# A nanobody against a bacterial DUF493 domain-containing protein

The starting design is a nanobody (VHH) that lays its CDR3 along a strand of a bacterial DUF493 domain-containing protein. Its CDR1, CDR2 and framework meet the target's last helix and the tail beyond it.

Target sequence: MPDYRVKISETKEEDLEYHHYLVTAKDEKEAKKFAMRFIERFIDDDNDPDIIENGYTFYNKAVIVKIKSIKETTKEKFKEFLLKLHTINMT

Starting design: EVQLVESGGGLVQPGGSLRLSCAASGRTSSIGIMAWYRQAPGKGRELVAGISDNDITTYADSVKGRFTISRDNAKNTLYLQMNSLRPEDTAVYYCAALILYRYGNVWGLSNSNLYWGQGTLVTVSS

Co-folded model of the target and the binder:
């Protein structure tokens, strides 16, 4: 069964962060469905959720969470990607 | 929670060898990746070597052929064998563990799933 790297953006008070997840699914459409359900786990605690294209807003649009990309990968490539993502270079 | 403790750093001459150890404790069954990073003075932190829970390894180009990452799952200990050391290998070496979060078919990392040790200093000097 294929693996997908899903990039999710989170915007808070105009600060933008990216989060990366591995999703095992039969195809990209199913991977998107699983990623949307993952975002939906945050619907709670009177946080005023609204659905948008590829995501949700919370707290009257103060927080925006969206799927930005879905790309086929492997578990090994994903783990390597995460390790390299945490490298910091100073010049 | 996971705690990581590094040891094995020290002063060594160019061409010498050191073996670093990192003991993991706590909820170690959730560790998906362990790695060694290093940070030289005035520089950013860089990946040195990583090993997955199924023993797939990766190395920075600067250390390939000289450094070997390994682990002993029975002891929850990560190792870095460093051979043919050079002055440019001088850095604080950090052990890191990446905990895989799972929610249904979604596996991943939140920003809080990365754990660091306190570091061990390696100095390579004449």
């Amino acid at each position: 069964m294929p693996d997908y790297r899903v990039k999710i953006s989170e915007t808070k008070e105009e600060d933008l962060e990216y989060h990366h997840y591995l999703v095992t699914a039969k195809d990209e459409k199913e991977a998107k469905k699983f990623a949307m359900r993952f975002i939906e786990r945050f619907i709670d605690d009177d946080n005023d959720p609204d659905i948008i294209e590829n995501g949700y807003t919370f707290y009257n649009k103060a927080v925006i969470v969206k799927i930005k990309s879905i790309k086929e990968t492997t578990k090994e490539k994903f783990k390597e990607f995460l390790l390299k993502l945490h490298t910091i270079n100073m010049t | 929670e996971v705690q990581l403790v590094e040891s094995g750093g020290g002063l060594v001459q160019p061409g010498g060898s050191l073996r670093l150890s990192c003991a993991a404790s706590g909820r170690t069954s959730s560790i998906g990746i362990m790695a060694w990073y290093r940070q030289a003075p005035g520089k950013g932190r860089e990946l040195v070597a990583g090993i997955s829970d199924n023993d797939i390894t990766t190395y920075a180009d600067s250390v390939k052929g000289r450094f070997t990452i390994s682990r002993d799952n029975a002891k929850n200990t990560l190792y870095l064998q460093m051979n043919s050391l050079r002055p440019e290998d001088t850095a604080v070496y950090y052990c890191a563990a990446l905990i895989l979060y799972r929610y249904g078919n979604v596996w991943g990392l939140s920003n809080s799933n990365l754990y660091w040790g306190q570091g061990t200093l390696v100095t390579v000097s004449s």

Numbering is sequential along each chain, not by an antibody scheme. All structures and binding effects here are computed predictions, and none is a measurement.

In CDR3, Asn105 and Trp107 pair their backbones with target Thr24 and Leu22. Between them, Val106 sits against target Tyr21, Val23, Phe34 and Phe38. Binder Ile33, Asp53 and Asn54 face the helix carrying target Glu76, Lys79 and Leu83. Each design is made from, and compared with, the best one so far, called the parent.

## The target helix and the strand beside it

The first design combines T58M in CDR2 with L100D in CDR3 and ranks about level with the parent. Binder Thr58 only grazes target Glu80 and Leu83, as Leu100 does target Lys79. The variant cannot be placed reliably, so what the new side chains do is unknown.

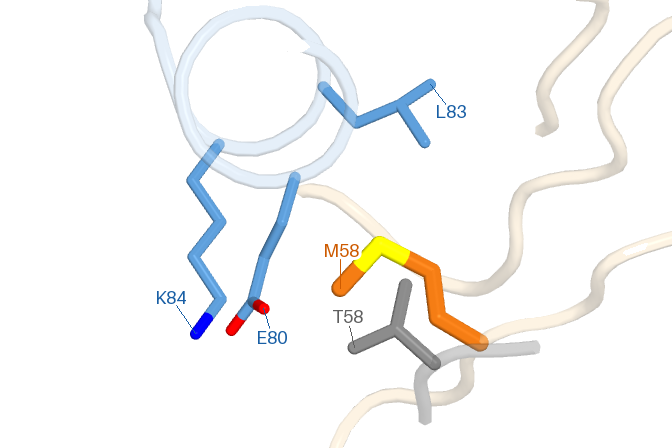
T58M beside target Glu80, Leu83 and Lys84, with the old side chain gray, the new one orange and target residues blue. Only one of the repeated predictions is pictured each time, with dashes for its possible hydrogen bonds; a bond that most other predictions lack is treated as absent in the text.

With N54G in CDR2 and W107Y in CDR3, predicted binding is essentially unchanged. Glycine gives up the hydrogen bond to target Glu76. Tyrosine loses the packing against target Lys75 but keeps the backbone bond to Leu22, which needs no particular side chain.

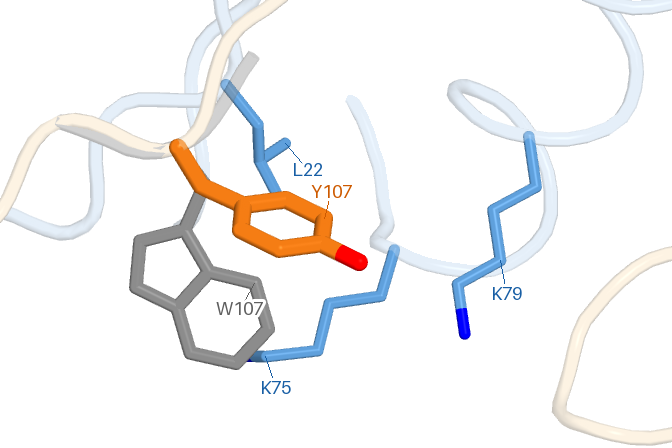
W107Y with target Leu22, Lys75 and Lys79.

G32W in CDR1 and Y101I in CDR3 are together expected neither to help nor to hurt. Tryptophan covers target Phe78 and Lys79, where glycine hardly reached, while binder position 101 still has no steady partner. The pose shifts and other contacts go, including binder Leu98 against target Leu82, perhaps cancelling the gain.

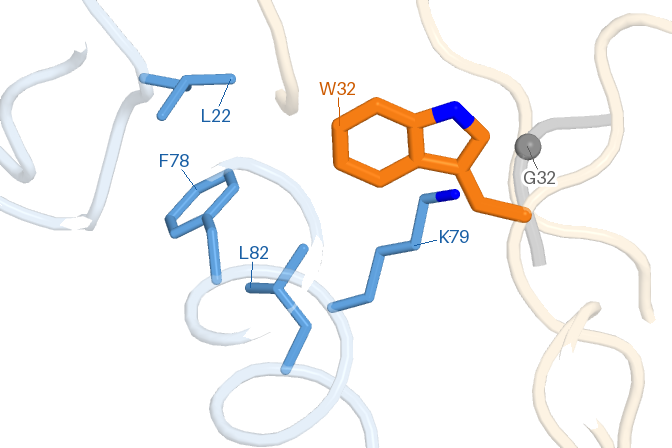
G32W among target Leu22, Phe78, Lys79 and Leu82.

The CDR3 pair L100M and W107N also ranks about the same. Methionine finds no lasting contact. Asparagine loses the tryptophan's packing on target Leu22 and Lys75 yet preserves the backbone bond, suggesting that a large ring is dispensable here.

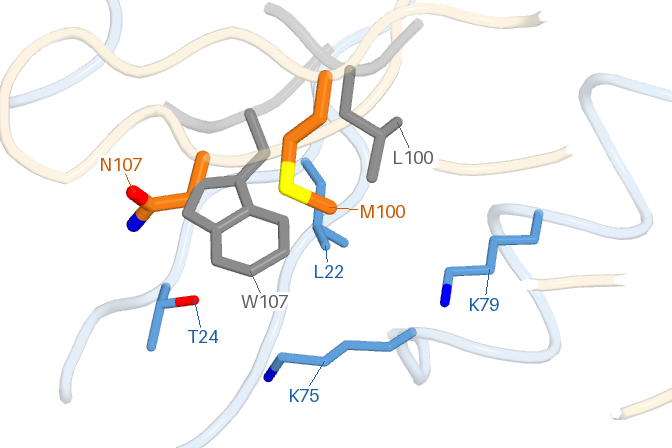
W107N and L100M with target Leu22, Thr24, Lys75 and Lys79.

Combining W107Y with L114F, later in CDR3, makes no clear difference. Tyrosine again keeps the backbone bond, and phenylalanine rests on target His86 as leucine did. Elsewhere, a hydrogen bond to target Arg41 appears and one to Thr87 goes. The starting design remains the parent.

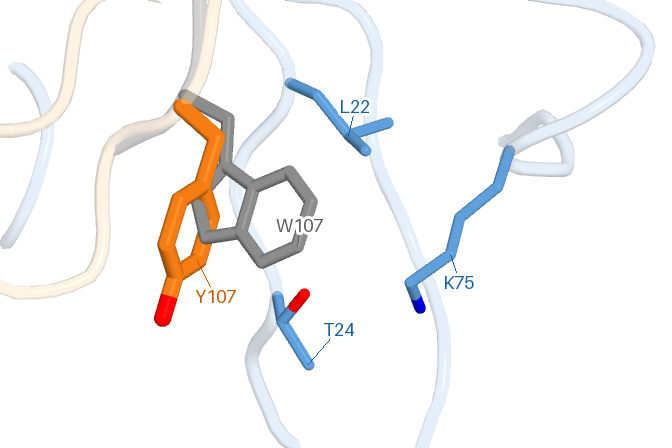
W107Y beside target Leu22, Thr24 and Lys75.

G50L in CDR2 with N105I in CDR3 ranks worse. In the parent, Gly50 brushes target Leu83, and the Asn105 side chain bonds to the backbone of target Thr24. Isoleucine cannot make that bond, and leucine adds bulk. Without a dependable pose, either could be responsible.

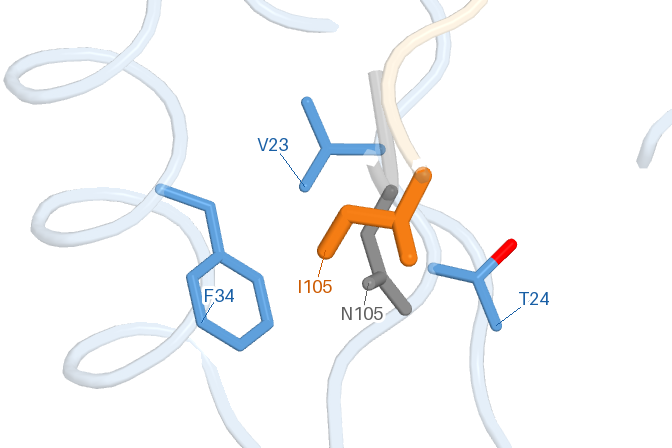
N105I with target Val23, Thr24 and Phe34.

The neighbouring CDR3 mutations N105F and V106T give a poorer predicted binder. Phenylalanine removes the amide that bonds to target Thr24, while threonine brings a hydroxyl to valine's largely nonpolar site. Both are plausible costs, though the variant's placement is uncertain.

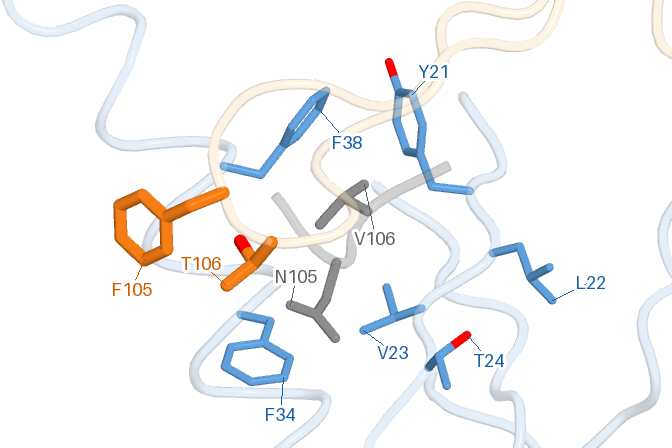
V106T and N105F, laid onto the parent's pose, with target Tyr21, Leu22, Val23, Thr24, Phe34 and Phe38.

## CDR2 and the body of CDR3

S52T and N54G, both in CDR2, make predicted binding stronger, and this design becomes the parent. Threonine, with its extra methyl, packs against target Lys79, which serine only skimmed. Glycine again drops the bond to target Glu76. Since N54G brought no gain alongside W107Y, threonine may be the contributor, but it is never tested alone.

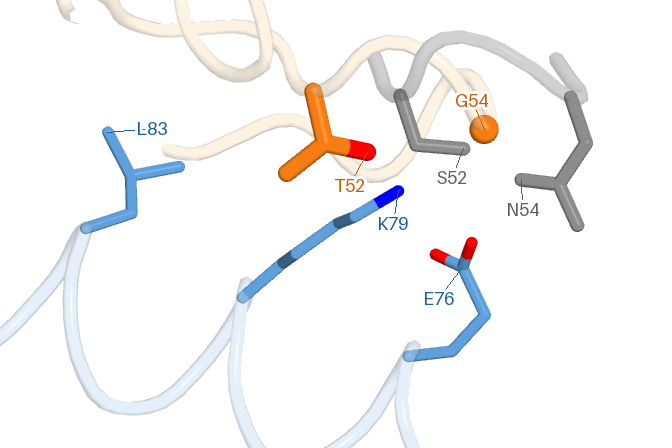
S52T and N54G facing target Glu76, Lys79 and Leu83.

V106S with W107Y in CDR3 ranks far worse. No reliable pose emerges, but W107Y was tolerated in earlier designs, so suspicion falls on serine. It is smaller and more polar than valine and probably covers target Tyr21, Val23 and Phe38 poorly.

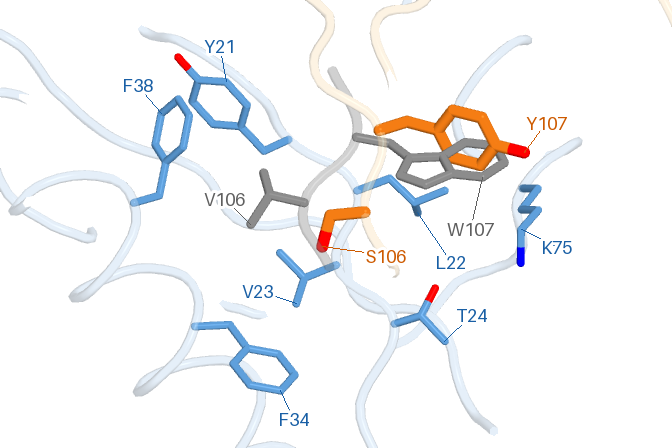
W107Y and V106S with target Tyr21, Leu22, Val23, Phe34, Phe38 and Lys75.

I51L in CDR2 and L98T in CDR3 are together expected to hurt. The original residues make only glancing contact, with target Leu83 and His86 respectively, and the variant's pose is unresolved. The contacts do not explain this result.

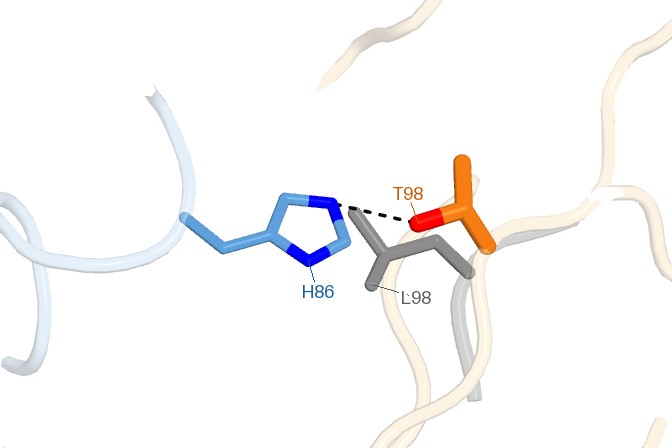
L98T near target His86.

Predicted binding is weaker with Y101N and Y103K in CDR3. Binder Tyr101 has no steady contact in the parent, but Tyr103 lies against target Phe38 and Arg41. Lysine would replace that ring with a positive charge near the arginine, a possible penalty that the uncertain pose cannot confirm.

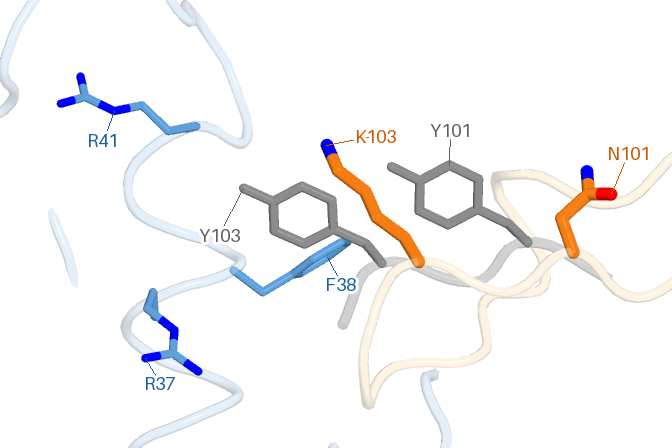
Y103K and Y101N beside target Arg37, Phe38 and Arg41.

## The charged helix face and the aromatic patch

G32D in CDR1 with G108S in CDR3 ranks far better, and both are carried forward. Aspartate forms a salt bridge with target Lys79, joining binder Asp53 at that positive charge. Serine settles against target Tyr21 and Phe38, where glycine offered little surface. Binder Leu100 and Val106 also gain packing, on target Leu82 and Phe34 respectively. Either mutation, or both, could account for the improvement.

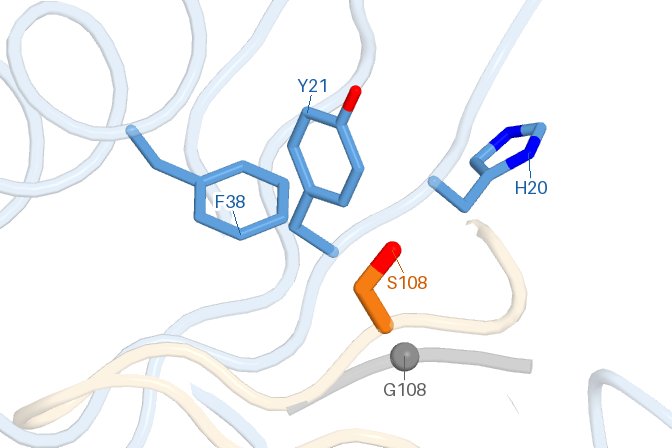
G108S with target His20, Tyr21 and Phe38.

Trimming CDR3 with N105G and L109A leaves the ranking about the same, so the parent stays. Glycine loses the side-chain contacts with target Thr24 and Phe34 but keeps the backbone pairing. Alanine lets go of target Thr87 and still reaches Leu82. The asparagine's side-chain bond thus seems optional, and its loss alone is unlikely to explain the earlier results at binder position 105.

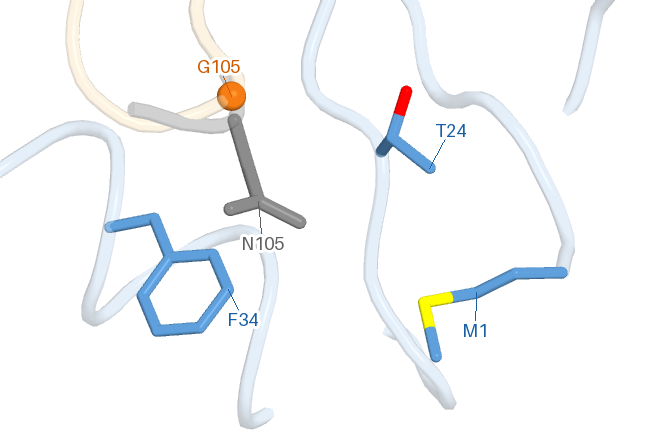
N105G near target Met1, Thr24 and Phe34.

I56S in CDR2 and Y101F in CDR3 yield a better predicted binder, which becomes the parent. Isoleucine held a nonpolar side chain against target Glu76 and Glu80, whereas serine hydrogen-bonds to both. Phenylalanine gives up tyrosine's bond to target Arg41 and, along with binder Tyr103, now lies against Phe38 and Phe42. Each change appears to suit its local surface, though their effects are not separated.

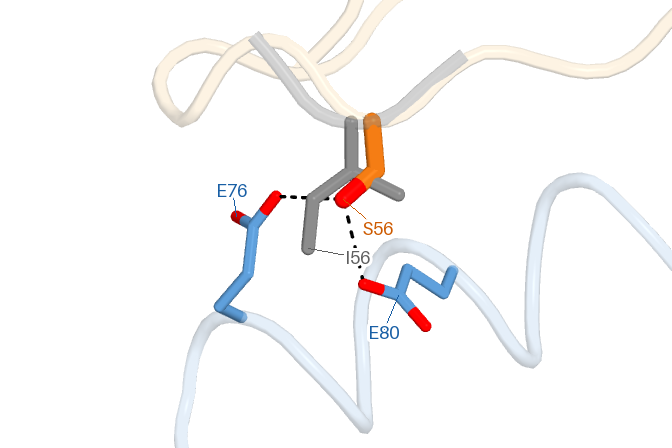
I56S facing target Glu76 and Glu80.

D53F in CDR2 with Y103I in CDR3 makes predicted binding much weaker. Phenylalanine relieves a close approach of like charges at target Glu76 but forfeits the salt bridge to Lys79. Isoleucine contacts target Arg41 instead of Phe38 and Phe42, and binder Phe101 loses those rings too. Both the charge pairing and the aromatic cluster suffer.

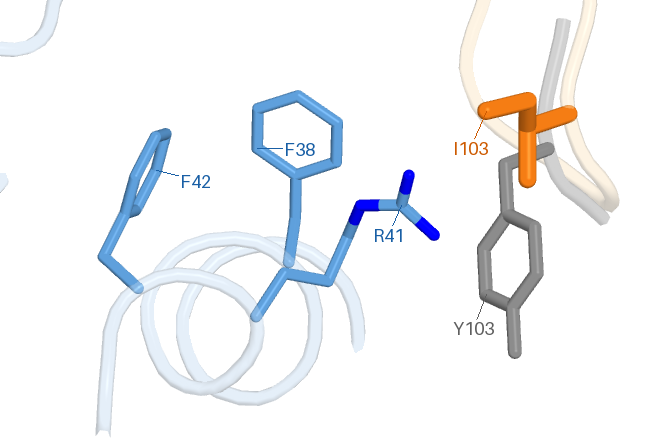
Y103I with target Phe38, Arg41 and Phe42.

I33T in CDR1 and S108Q in CDR3 are expected to hurt greatly. Threonine keeps isoleucine's contact with target Leu83 but not with Lys79. Glutamine still meets target Tyr21 and Phe38, while binder Phe101 comes away from Phe38. Reduced nonpolar cover on the helix, or crowding by the longer glutamine, may be the cause.

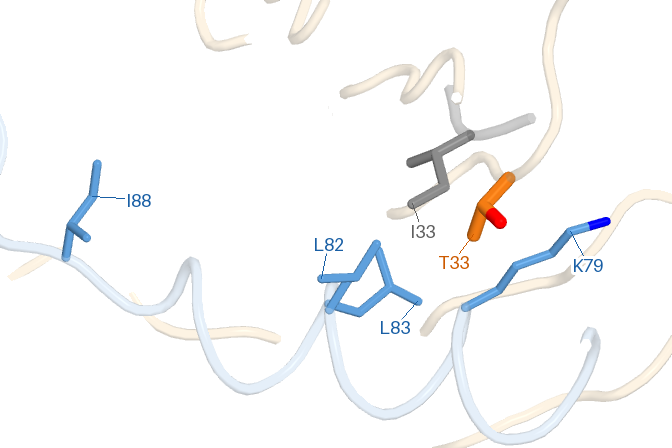
I33T among target Lys79, Leu82, Leu83 and Ile88.

The design with T58L in CDR2 and Y103L in CDR3 ranks worse. Binder Leu58 retains target Leu83 and adds Lys84. Binder Leu103 keeps target Phe38 but trades Phe42 for Arg41. As in the other designs that replace Tyr103, losing the ring is a plausible cost.

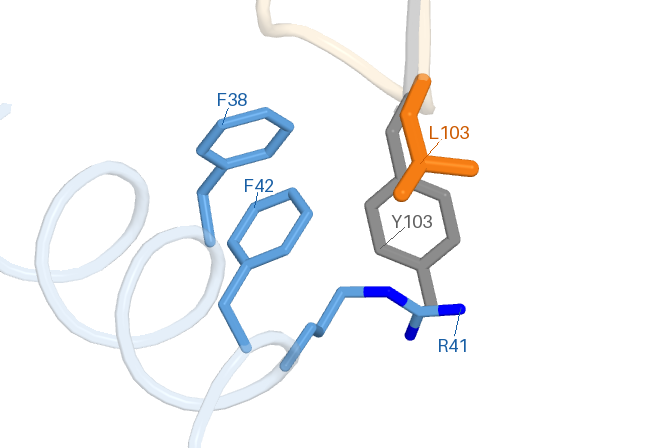
Y103L beside target Phe38, Arg41 and Phe42.

N105V with W107Y in CDR3 is a far poorer predicted binder. Both backbone pairings survive, but the side-chain bond to target Thr24 goes. Binder Phe101 also leaves target Phe38 and Phe42, and binder Leu100 leaves target Leu82. Since glycine was tolerated at 105, the branched valine may be disturbing the wider loop, although tyrosine could contribute in this parent.

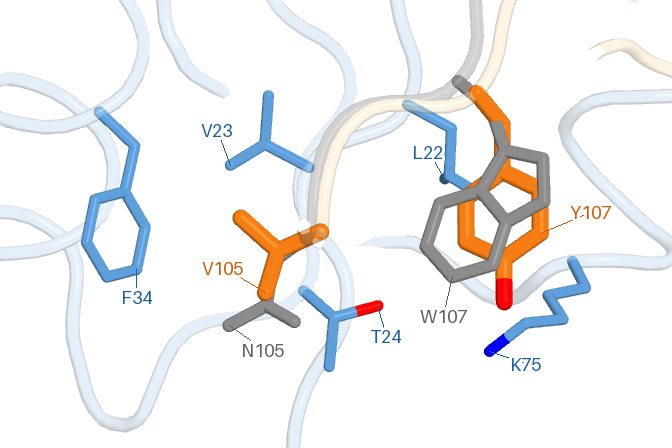
W107Y and N105V with target Leu22, Val23, Thr24, Phe34 and Lys75.

D53P and S56G, both in CDR2, rank far worse. Proline removes the salt bridge to target Lys79, and glycine removes the hydrogen bonds to target Glu76 and Glu80. Binder Asp32 loses its own bridge to that lysine, suggesting that these polar contacts support one another.

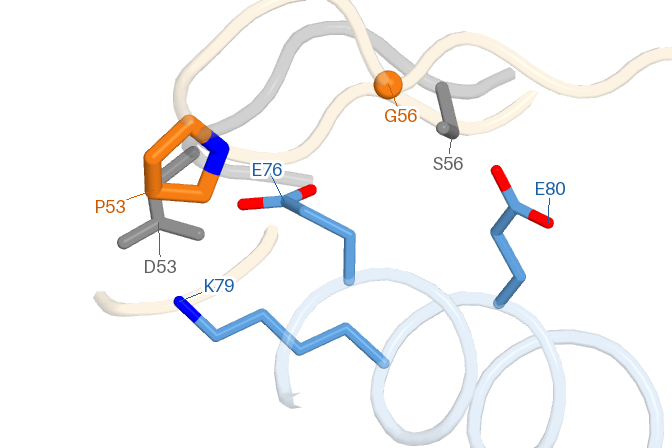
S56G and D53P facing target Glu76, Lys79 and Glu80.

## The whole interface

The best design overall carries G32D, S52T, N54G, I56S, Y101F and G108S. It ranks far better than the start, and its interface is predicted with confidence.

Final design: EVQLVESGGGLVQPGGSLRLSCAASGRTSSIDIMAWYRQAPGKGRELVAGITDGDSTTYADSVKGRFTISRDNAKNTLYLQMNSLRPEDTAVYYCAALILFRYGNVWSLSNSNLYWGQGTLVTVSS

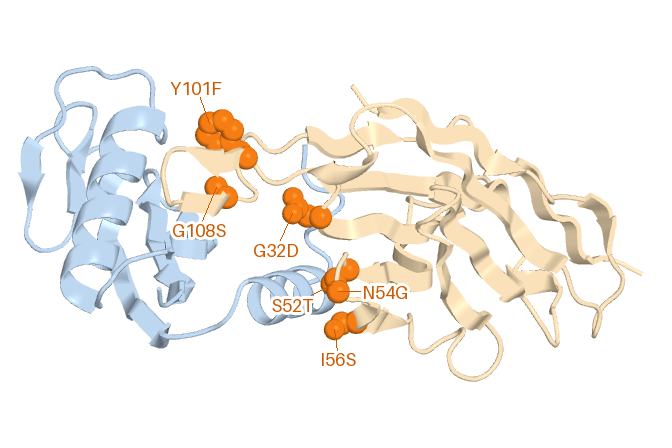
The final complex, with the target pale blue, the binder pale orange and side chains that differ from the start as orange spheres.

On the target's last helix, the predictions favor complementary charges and hydrogen bonds: aspartates at binder positions 32 and 53 for target Lys79, and small hydroxyl side chains at 52 and 56 for target Glu76 and Glu80. Binder Ile33 supplies nonpolar cover beside them.

At the aromatic patch, they favor rings at binder positions 101 and 103 against target Phe38 and Phe42, a nonpolar valine at 106 and a small serine at 108. Along the target strand, binder positions 105 and 107 appear to work mainly through their backbones. Asparagine or glycine suits 105, while 107 can accept smaller residues than tryptophan in some combinations.

The predictions argue against hydrophobic side chains at binder position 105, polar ones at 106, and removal of the charge at 53 or the ring at 103. Because the mutations come in pairs, each preference for a single position remains an inference.